# Fitting a helical minibinder to TsaE

The surface covered by the binder lies on TsaE, a tRNA threonylcarbamoyladenosine biosynthesis protein from an Actinomycetes bacterium. It spans helices, neighbouring loops and strands, and the end of the chain, mixing charged side chains with nonpolar ones.

Target sequence: MQIEILSISPGHTSKIGMMLSKVIAGGDILLFSGELGGGKTTFISGLARGLKVRDDISSPSFTILNEYKAGKLKLVHIDFYRLDGIDEFENIGIDEYIYDNSNIVCIEWGEKVRDFIDRDHLILDFKYQIDDDGINKRKIVFSSSSPYWDDKLKKLKEIMGKEQDTF

The starting binder had 81 residues, with two helices joined by a loop.

Starting sequence: QSEKEEQLQEIFVEADKEIYKLESEAYREFNEAAKEAAKENGPDEVSEEEYDILFDRAFDAFEEREDAMVKEYLKSLKKLQ

This is the structural model for those sequences.
């Protein structure tokens, strides 16, 4: 299943992330792709706000991995921008994070490691779009290949409330 | 076409940084409120429910500022048209 949501601003991107948090559970894995500056970290900050993470989110491009407490769960934010796939996947011990059901794992530049993840995951692709009126928008493409995520995406669409915003 | 797209992306990136900064300010407000509540009630007396209330309160102000930033962002885009 695939859905597309248009974001008209950075604040809208953050709110979409917060709305996704309402269907997120421990053990969930999110892979983010798309251009640098496309809103991935802003989305993750909104997601963290919805989970009531107590500390602000900073991009882990230099630290590679940050962990944030969210009640009984942990938000694990990983950025593969500077990393080269499987050797660093294993060196970081990402398996331990993705198989721990107390974790919600968000991986920026997740396409670099997608083939090494055996578990169900959501793919979020951030695309740049300019409409005919010249307004800059972001298109976030949510892609699922499992009944688990198909059900969650249907719930997300219901929470978003409006079919007319998704051509 | 691609020059216009690059200019619009630069505006989005700058607005994105400002939204992130405003969100960090809300986290600081929450942390100060949480420290004050722990100080008045004693260590370990602030419930998870009370932390949730303080969190929601701190982020109400962020949401108002975010709406204002959305308006300024759209105004900047119209200048490129």
């Amino acid at each position: 299943m695939q859905i597309e949501i248009l974001s008209i601003s950075p604040g809208h991107t953050s709110k979409i992330g917060m709305m996704l948090s309402k269907v997120i559970a421990g053990g969930d894995i999110l892979l983010f792709s798309g251009e640098l500056g496309g809103g991935k970290t802003t989305f993750i900050s909104g997601l963290a706000r919805g989970l009531k993470v107590r500390d602000d989110i900073s991009s882990p491009s230099f630290t590679i991995l940050n962990e944030y407490k969210a009640g009984k769960l942990k938000l694990v934010h990983i950025d593969f921008y500077r990393l080269d796939g499987i050797d660093e996947f294993e060196n970081i011990g990402i398996d331990e994070y993705i198989y721990d059901n107390s974790n919600i794992v968000c991986i920026e530049w997740g396409e670099k490691v997608r083939d090494f993840i055996d578990r169900d995951h959501l793919i979020l692709d951030f695309k740049y779009q300019i409409d005919d009126d010249g307004i800059n928008k972001r298109k976030i493409v949510f892609s699922s290949s499992s009944p688990y995520w198909d059900d969650k995406l249907k719930k997300l669409k219901e929470i978003m409330g409006k079919e007319q915003d998704t051509f | 076409q691609s020059e216009k797209e690059e200019q619009l992306q630069e505006i989005f990136v700058e607005a994105d940084k400002e939204i992130y900064k405003l969100e960090s300010e809300a986290y600081r407000e929450f942390n100060e409120a949480a420290k004050e509540a722990a100080k008045e009630n004693g260590p370990d007396e602030v419930s998870e429910e009370e932390y949730d209330i303080l969190f929601d309160r701190a982020f109400d102000a962020f949401e108002e500022r975010e709406d204002a930033m959305v308006k300024e962002y759209l105004k900047s885009l119209k200048k490129l048209q």

All structures and binding effects described here were computed, and none was measured. Each variant was made from the working design, the best one up to that point, and compared with it. Changes always refer to the binder.

## The binder's second helix and the target's basic residues

The first variant combined S24A and F30L in the first helix with F59Y in the second, and was predicted to bind more weakly. Neither it nor the starting design could be placed reliably on the target, so the comparison was uncertain and contacts offered no explanation. The starting sequence remained the working design.

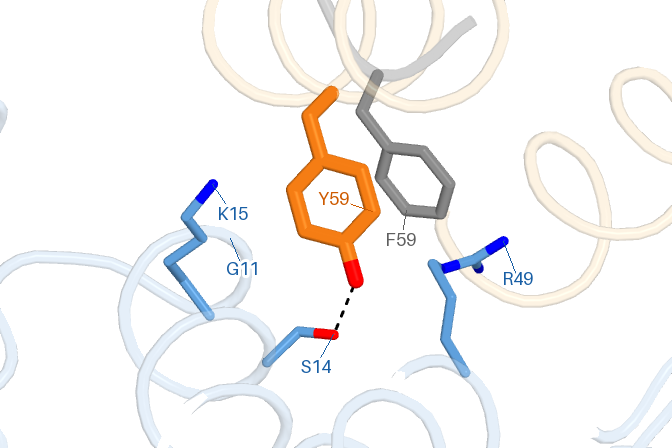
F59Y near target G11, S14, K15 and R49, with the old binder overlaid on the new pose; close-ups show the old side chain in gray, the new one in orange and target residues in blue. Throughout, dashed lines are the polar contacts of just the one model drawn; some don't hold up in repeat predictions, and the text doesn't count them.

V70I, in the second helix, was predicted to strengthen binding. The complex now had a credible pose, in which I70 rested against the target's H12, K15 and F167. Isoleucine is one carbon larger than valine, and that extra reach probably improved packing against the rings and the lysine's hydrocarbon stem. This variant became the working design.

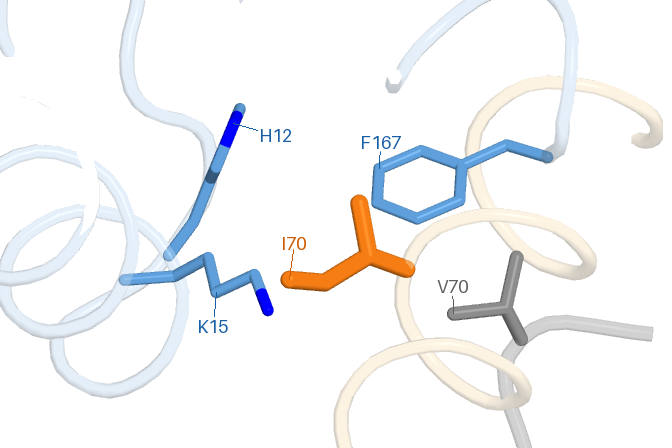
V70I beside target H12, K15 and F167, with the old binder overlaid on the new pose.

With Y51D and F62Q, predicted affinity decreased. Binder Y51 had lain against target R54, and binder F62 against target R49, but the variant had no dependable pose. Aromatic rings give arginine a broad face to rest on, which these smaller polar residues may have failed to replace. Both changes were dropped.

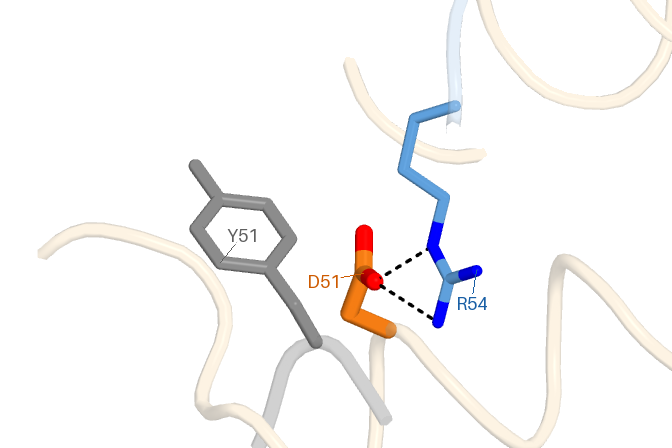
Y51D and the target's R54.

D52Q, E63V and E66K together were predicted to diminish binding sharply. In the working design, D52 touched target K52, E63 and E66 formed salt bridges with target R49, and E66 also leaned on target K15. The variant could not be positioned with confidence. Removing acids and adding a lysine opposite such a basic surface plausibly spoiled the charge match, though no single change could be blamed.

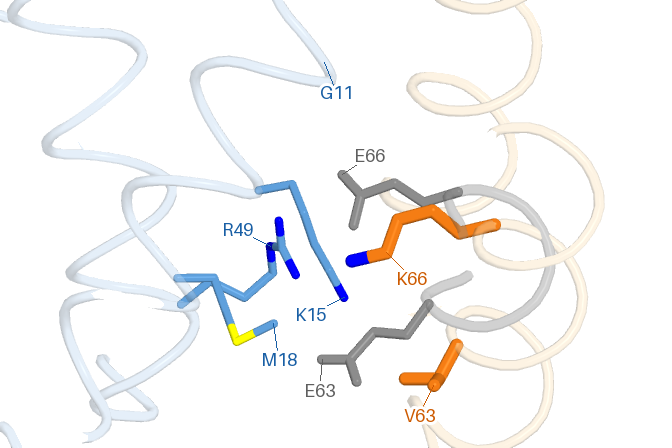
E66K and E63V overlaid on the earlier pose, near target G11, K15, M18 and R49.

## The start of the binder's first helix

S2K left predicted affinity about the same. Serine had only grazed target D133, and lysine found no lasting partner despite its complementary charge. Elsewhere, binder Y27 picked up target R54 and D55, while binder Q9 lost target I135. The helix tip seemed to contribute little, and S2 was retained.

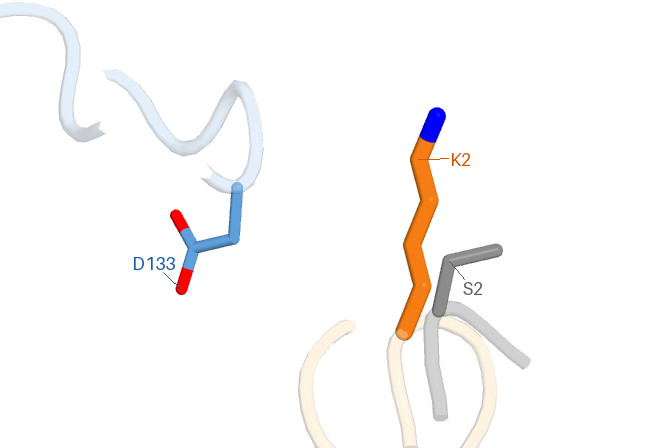
S2K near the target's D133.

A variant carrying Q9W, F12M and F59L was predicted to bind much more weakly. Binder Q9 had contacted target I135, F12 had covered target I8 and S9, and F59 had lain along target R49. No reliable pose survived. Losing the phenylalanine rings or accommodating a bulky tryptophan could each have been costly, and the set was discarded.

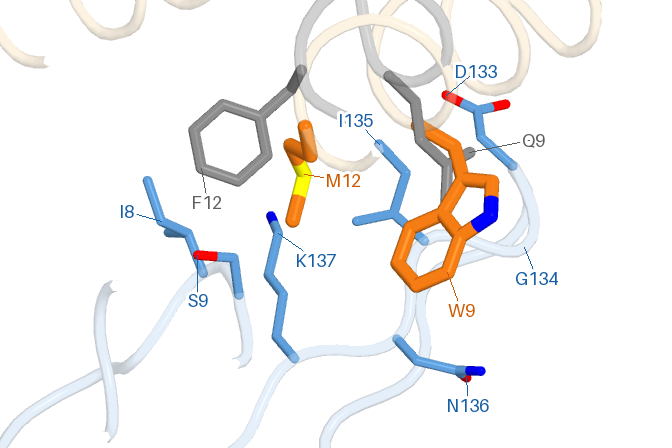
Q9W and F12M overlaid on the earlier pose, near target I8, S9 and D133 through K137.

## Around the target's P10 and G11

Predicted affinity increased greatly with P43A and E66N. Position 43, in the binder's loop, had no steady target contact before or after. At position 66, glutamate's contact with target K15 and salt bridge with R49 gave way to an asparagine that nestled against target G11 and hydrogen-bonded to its backbone. Glycine has no side chain to shield its backbone, which suits a short polar partner.

The pose also shifted. Binder F12, A15 and D16 settled onto target P10, while E5 moved away from the like-charged target D133, at the cost of Q9's contact with target I135 and D16's hydrogen bond to target S9. N66 offered the more direct explanation, but a loop effect from P43A could not be excluded. Both entered the working design.

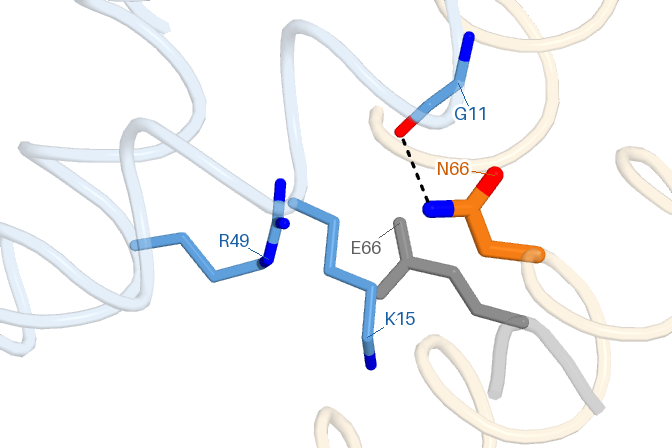
E66N with target G11, K15 and R49.

F30Y, E48Y and Y73K were together predicted to weaken binding. Position 30 stayed against target R54. Y48 exchanged a salt bridge with R54 for contact with target G71, although binder E45 took over the pairing. K73 still reached target I8 and S9 but, unlike tyrosine, missed P10, as did binder F12 and A15 in this variant. Poorer coverage of the proline may have contributed, and none of the changes was kept.

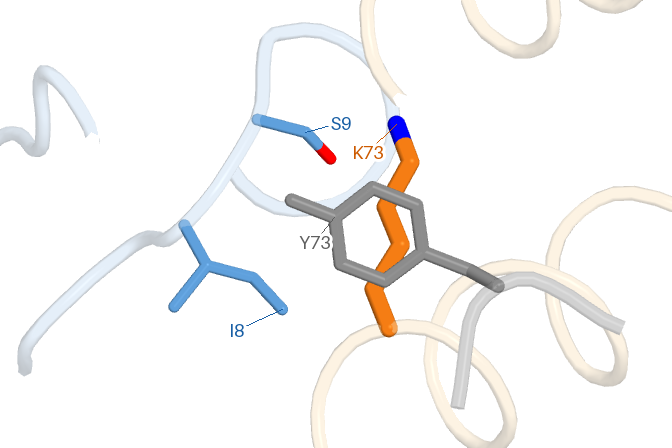
Y73K beside target I8 and S9, with the old binder overlaid on the new pose.

Y20F made no appreciable difference to predicted binding. Tyrosine had lacked a steady partner, whereas phenylalanine touched target T41, T42 and S58, and binder D16 gained a hydrogen bond to T42. Added contacts need not bring a net gain, perhaps here because a nonpolar ring offers little to hydroxyl groups. Y20 stayed.

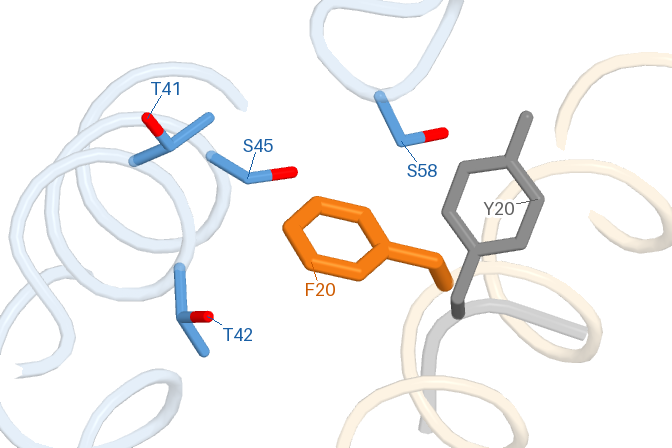
Y20F with target T41, T42, S45 and S58.

Pairing A15I with F62Q was predicted to diminish binding greatly. Binder A15 had sat against target P10 and F62 against target R49, and the variant's placement became uncertain. A branched isoleucine may have crowded the proline, but F62Q had also appeared in an earlier setback, so the causes could not be separated. The working design stood.

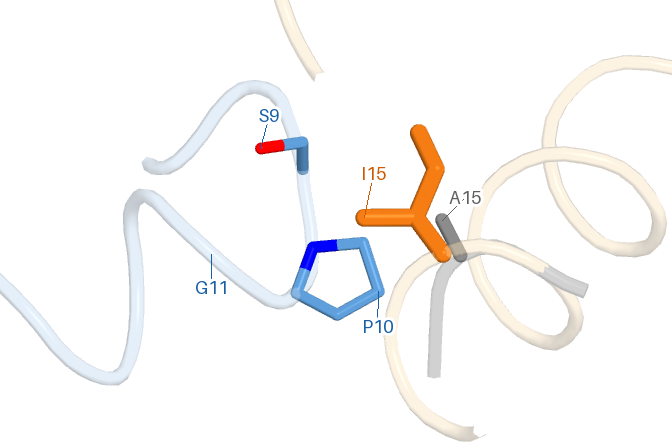
A15I overlaid on the earlier pose, near target S9, P10 and G11.

For F62Y with I70E, predicted affinity decreased steeply. Y62 preserved the contact with target R49 and added a hydrogen bond to it. E70, however, touched only target S9, where isoleucine had fitted against G11, H12 and F167, and binder N66 lost its hold on G11. A carboxylate is costly to bury in a site that suits hydrocarbon, making I70E the likelier cause. Neither change was adopted.

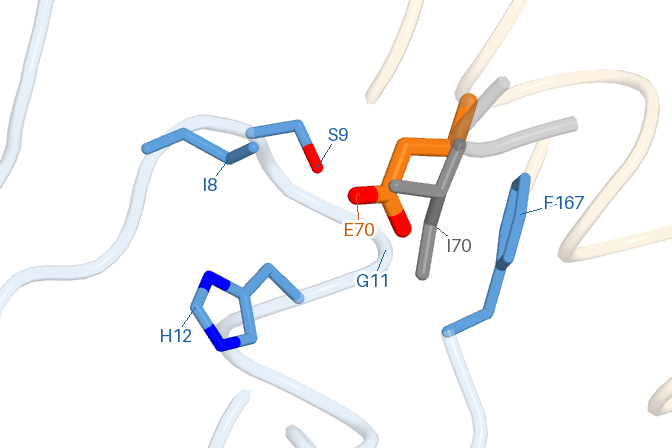
I70E with target I8, S9, G11, H12 and F167.

## Across the target's helices to the R54 loop

The combination of E48D, F59Y and E63W was predicted to bind more tightly. The shorter D48 kept the salt bridge with target R54 and added a backbone hydrogen bond with it. Y59 still lay along target R49 and now hydrogen-bonded to it too. W63 gave up glutamate's salt bridge with R49 but extended its contact from target M18 to S14, K15 and G46, as a broad ring can do across neighbouring helices.

Binder I19 also gained target S14, and F55 gained V53 and R54, while E23, S24 and Y27 lost hydrogen bonds. All three changes were carried forward, with the credit shared. F59Y had been part of the first variant as well, a reminder that a group's outcome does not settle the worth of each member.

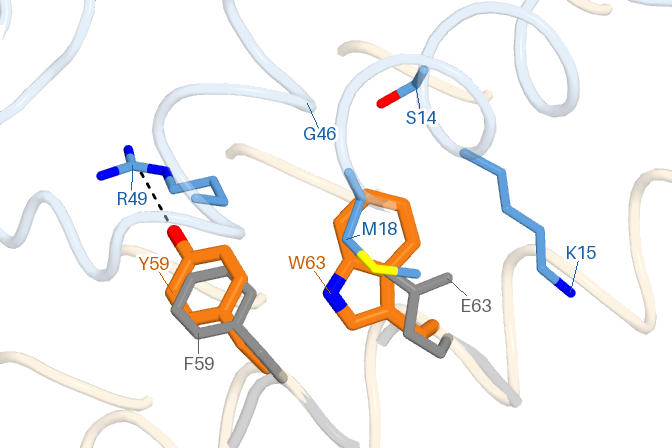
E63W and F59Y with target S14, K15, M18, G46 and R49.

A15R with Y27F was predicted to weaken binding substantially. The binder took a different pose, with R15 pairing with target E35 in place of alanine's contact with P10. The ring at position 27 moved from target D55 and D56 to I57 and S58. Arginine may have been too large for the original fit, and its new salt bridge did not rescue the variant, which was set aside.

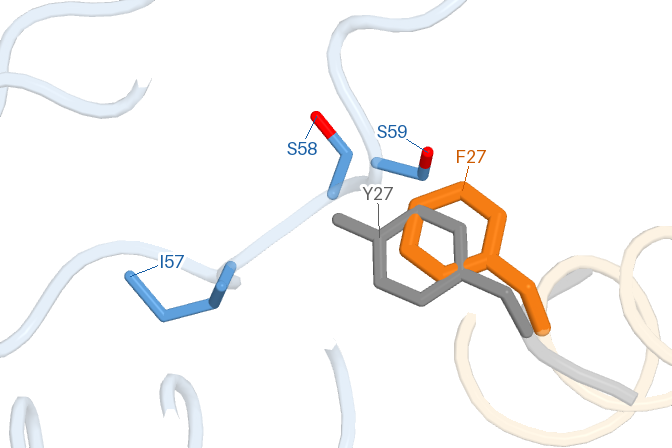
Y27F near target I57, S58 and S59, with the old binder overlaid on the new pose.

Predicted binding was also much weaker with I19F, A34R and F55H. F19 added target P10 and T42 to isoleucine's contacts with G11 and S14, but binder A15 lost P10. R34 merely brushed target R54, where alanine had made no steady contact. H55 retained only target K52 from the stretch of R49, K52, V53 and R54 that phenylalanine had covered. Crowding near the proline and a smaller, more polar ring at 55 were both plausible costs. The working design was unchanged.

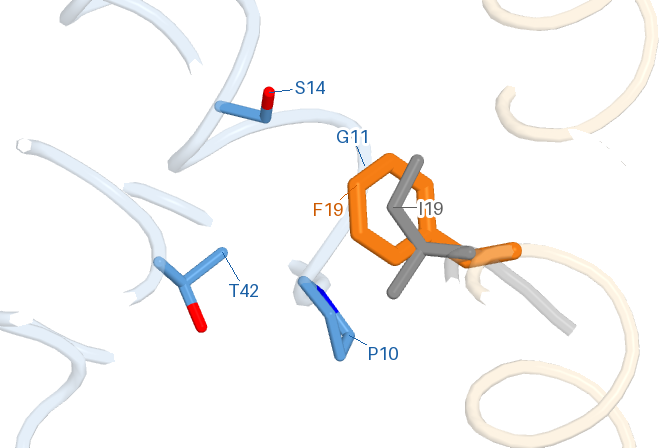
I19F with target P10, G11, S14 and T42.

## The helix faces on either side of P10

A15R and K71R together were predicted to diminish binding severely. A15 had been seated on target P10, whereas K71 had scarcely reached target T166, and the variant yielded no trustworthy pose. Given the mildness of a lysine-to-arginine swap, bulk at position 15 was the stronger suspect, though it was never tested alone. Both changes were dropped.

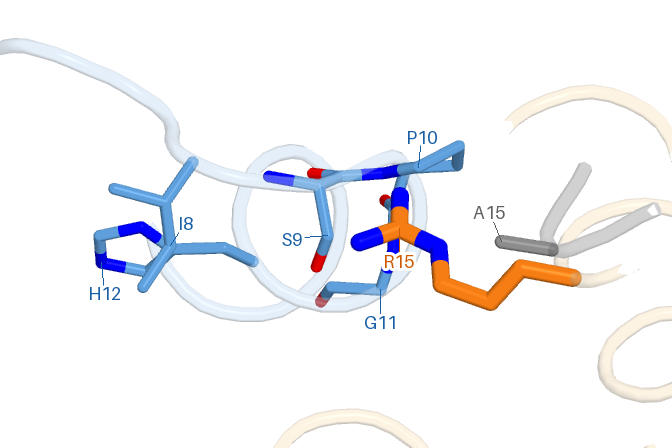
A15R overlaid on the earlier pose, near target I8, S9, P10, G11 and H12.

With Y51D, D52Y and W63K, the binder was predicted to bind more weakly. Y51 had rested on target R54 and D52 had formed a salt bridge with it. In a different pose, D51 paired with target R49, while Y52 hydrogen-bonded to target S9 and touched G11, H12 and F167. K63 met target P10, leaving the patch that tryptophan had covered. The new contacts apparently did not repay those lost, and the variant was not kept.

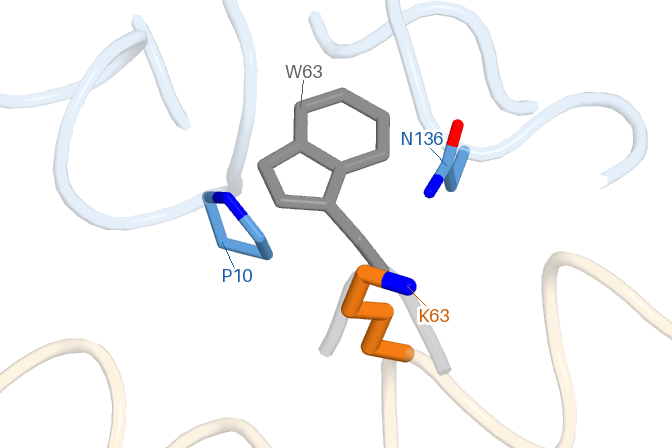
W63K near target P10 and N136, with the old binder overlaid on the new pose.

K4R plus D16M brought a large decrease in predicted affinity. K4's marginal contact with target D133 disappeared with arginine. D16 had lain against target P10, but in the altered pose M16 only skimmed target L36 and G37. The longer methionine may have fitted poorly beside the proline, although the contacts did not establish why the binder moved. Neither change was retained.

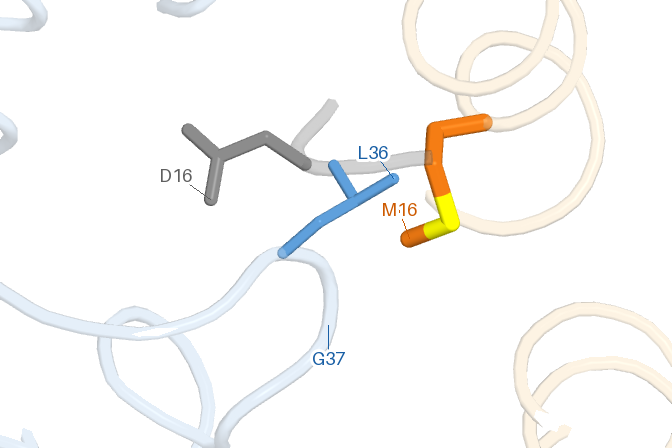
D16M near target L36 and G37, with the old binder overlaid on the new pose.

## The whole interface

The best design overall carried P43A, E48D, F59Y, E63W, E66N and V70I. It was predicted to bind far more tightly than the start, and its interface was modelled with confidence.

Final sequence: QSEKEEQLQEIFVEADKEIYKLESEAYREFNEAAKEAAKENGADEVSDEEYDILFDRAYDAFWERNDAMIKEYLKSLKKLQ

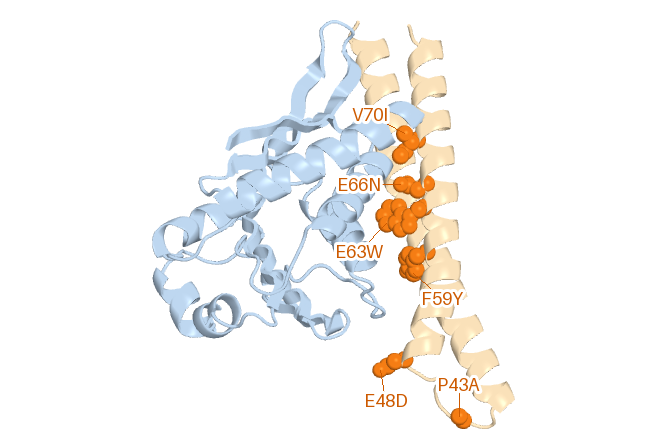
The final complex, with the target in pale blue, the binder in pale orange and side chains that differ from the start as orange spheres.

Around target I8 through H12, the predictions favored a close fit. Binder F12, a small A15 and D16 covered P10, a short polar N66 bonded to the backbone of G11, and Y73 lay over I8 and S9. Isoleucine at 70, against target H12 and F167, was the only gain traced to a single change. Binder L8, L74 and L77 extended the nonpolar contact over target I8 and I135.

Across the basic part of the target, the predictions favored aromatic rings flanked by acids. Binder W63 spanned the target's helices, Y59 and F55 lay on R49, and F55, Y51 and F30 met R54. Binder D48 and D52 paired with target R54, E23 with R49, D56 with K52 and D67 with K15.

The predictions argued against bulk at binder position 15, methionine at 16, charge at 70, lysine at 63, 66 or 73, and giving up the phenyl or phenol rings at 51, 55, 59 and 62. Those cautions came from grouped changes and remain inferences. Overall, the models favored preserving the snug fit at target P10 and G11 while covering the arginines with rings and carboxylates.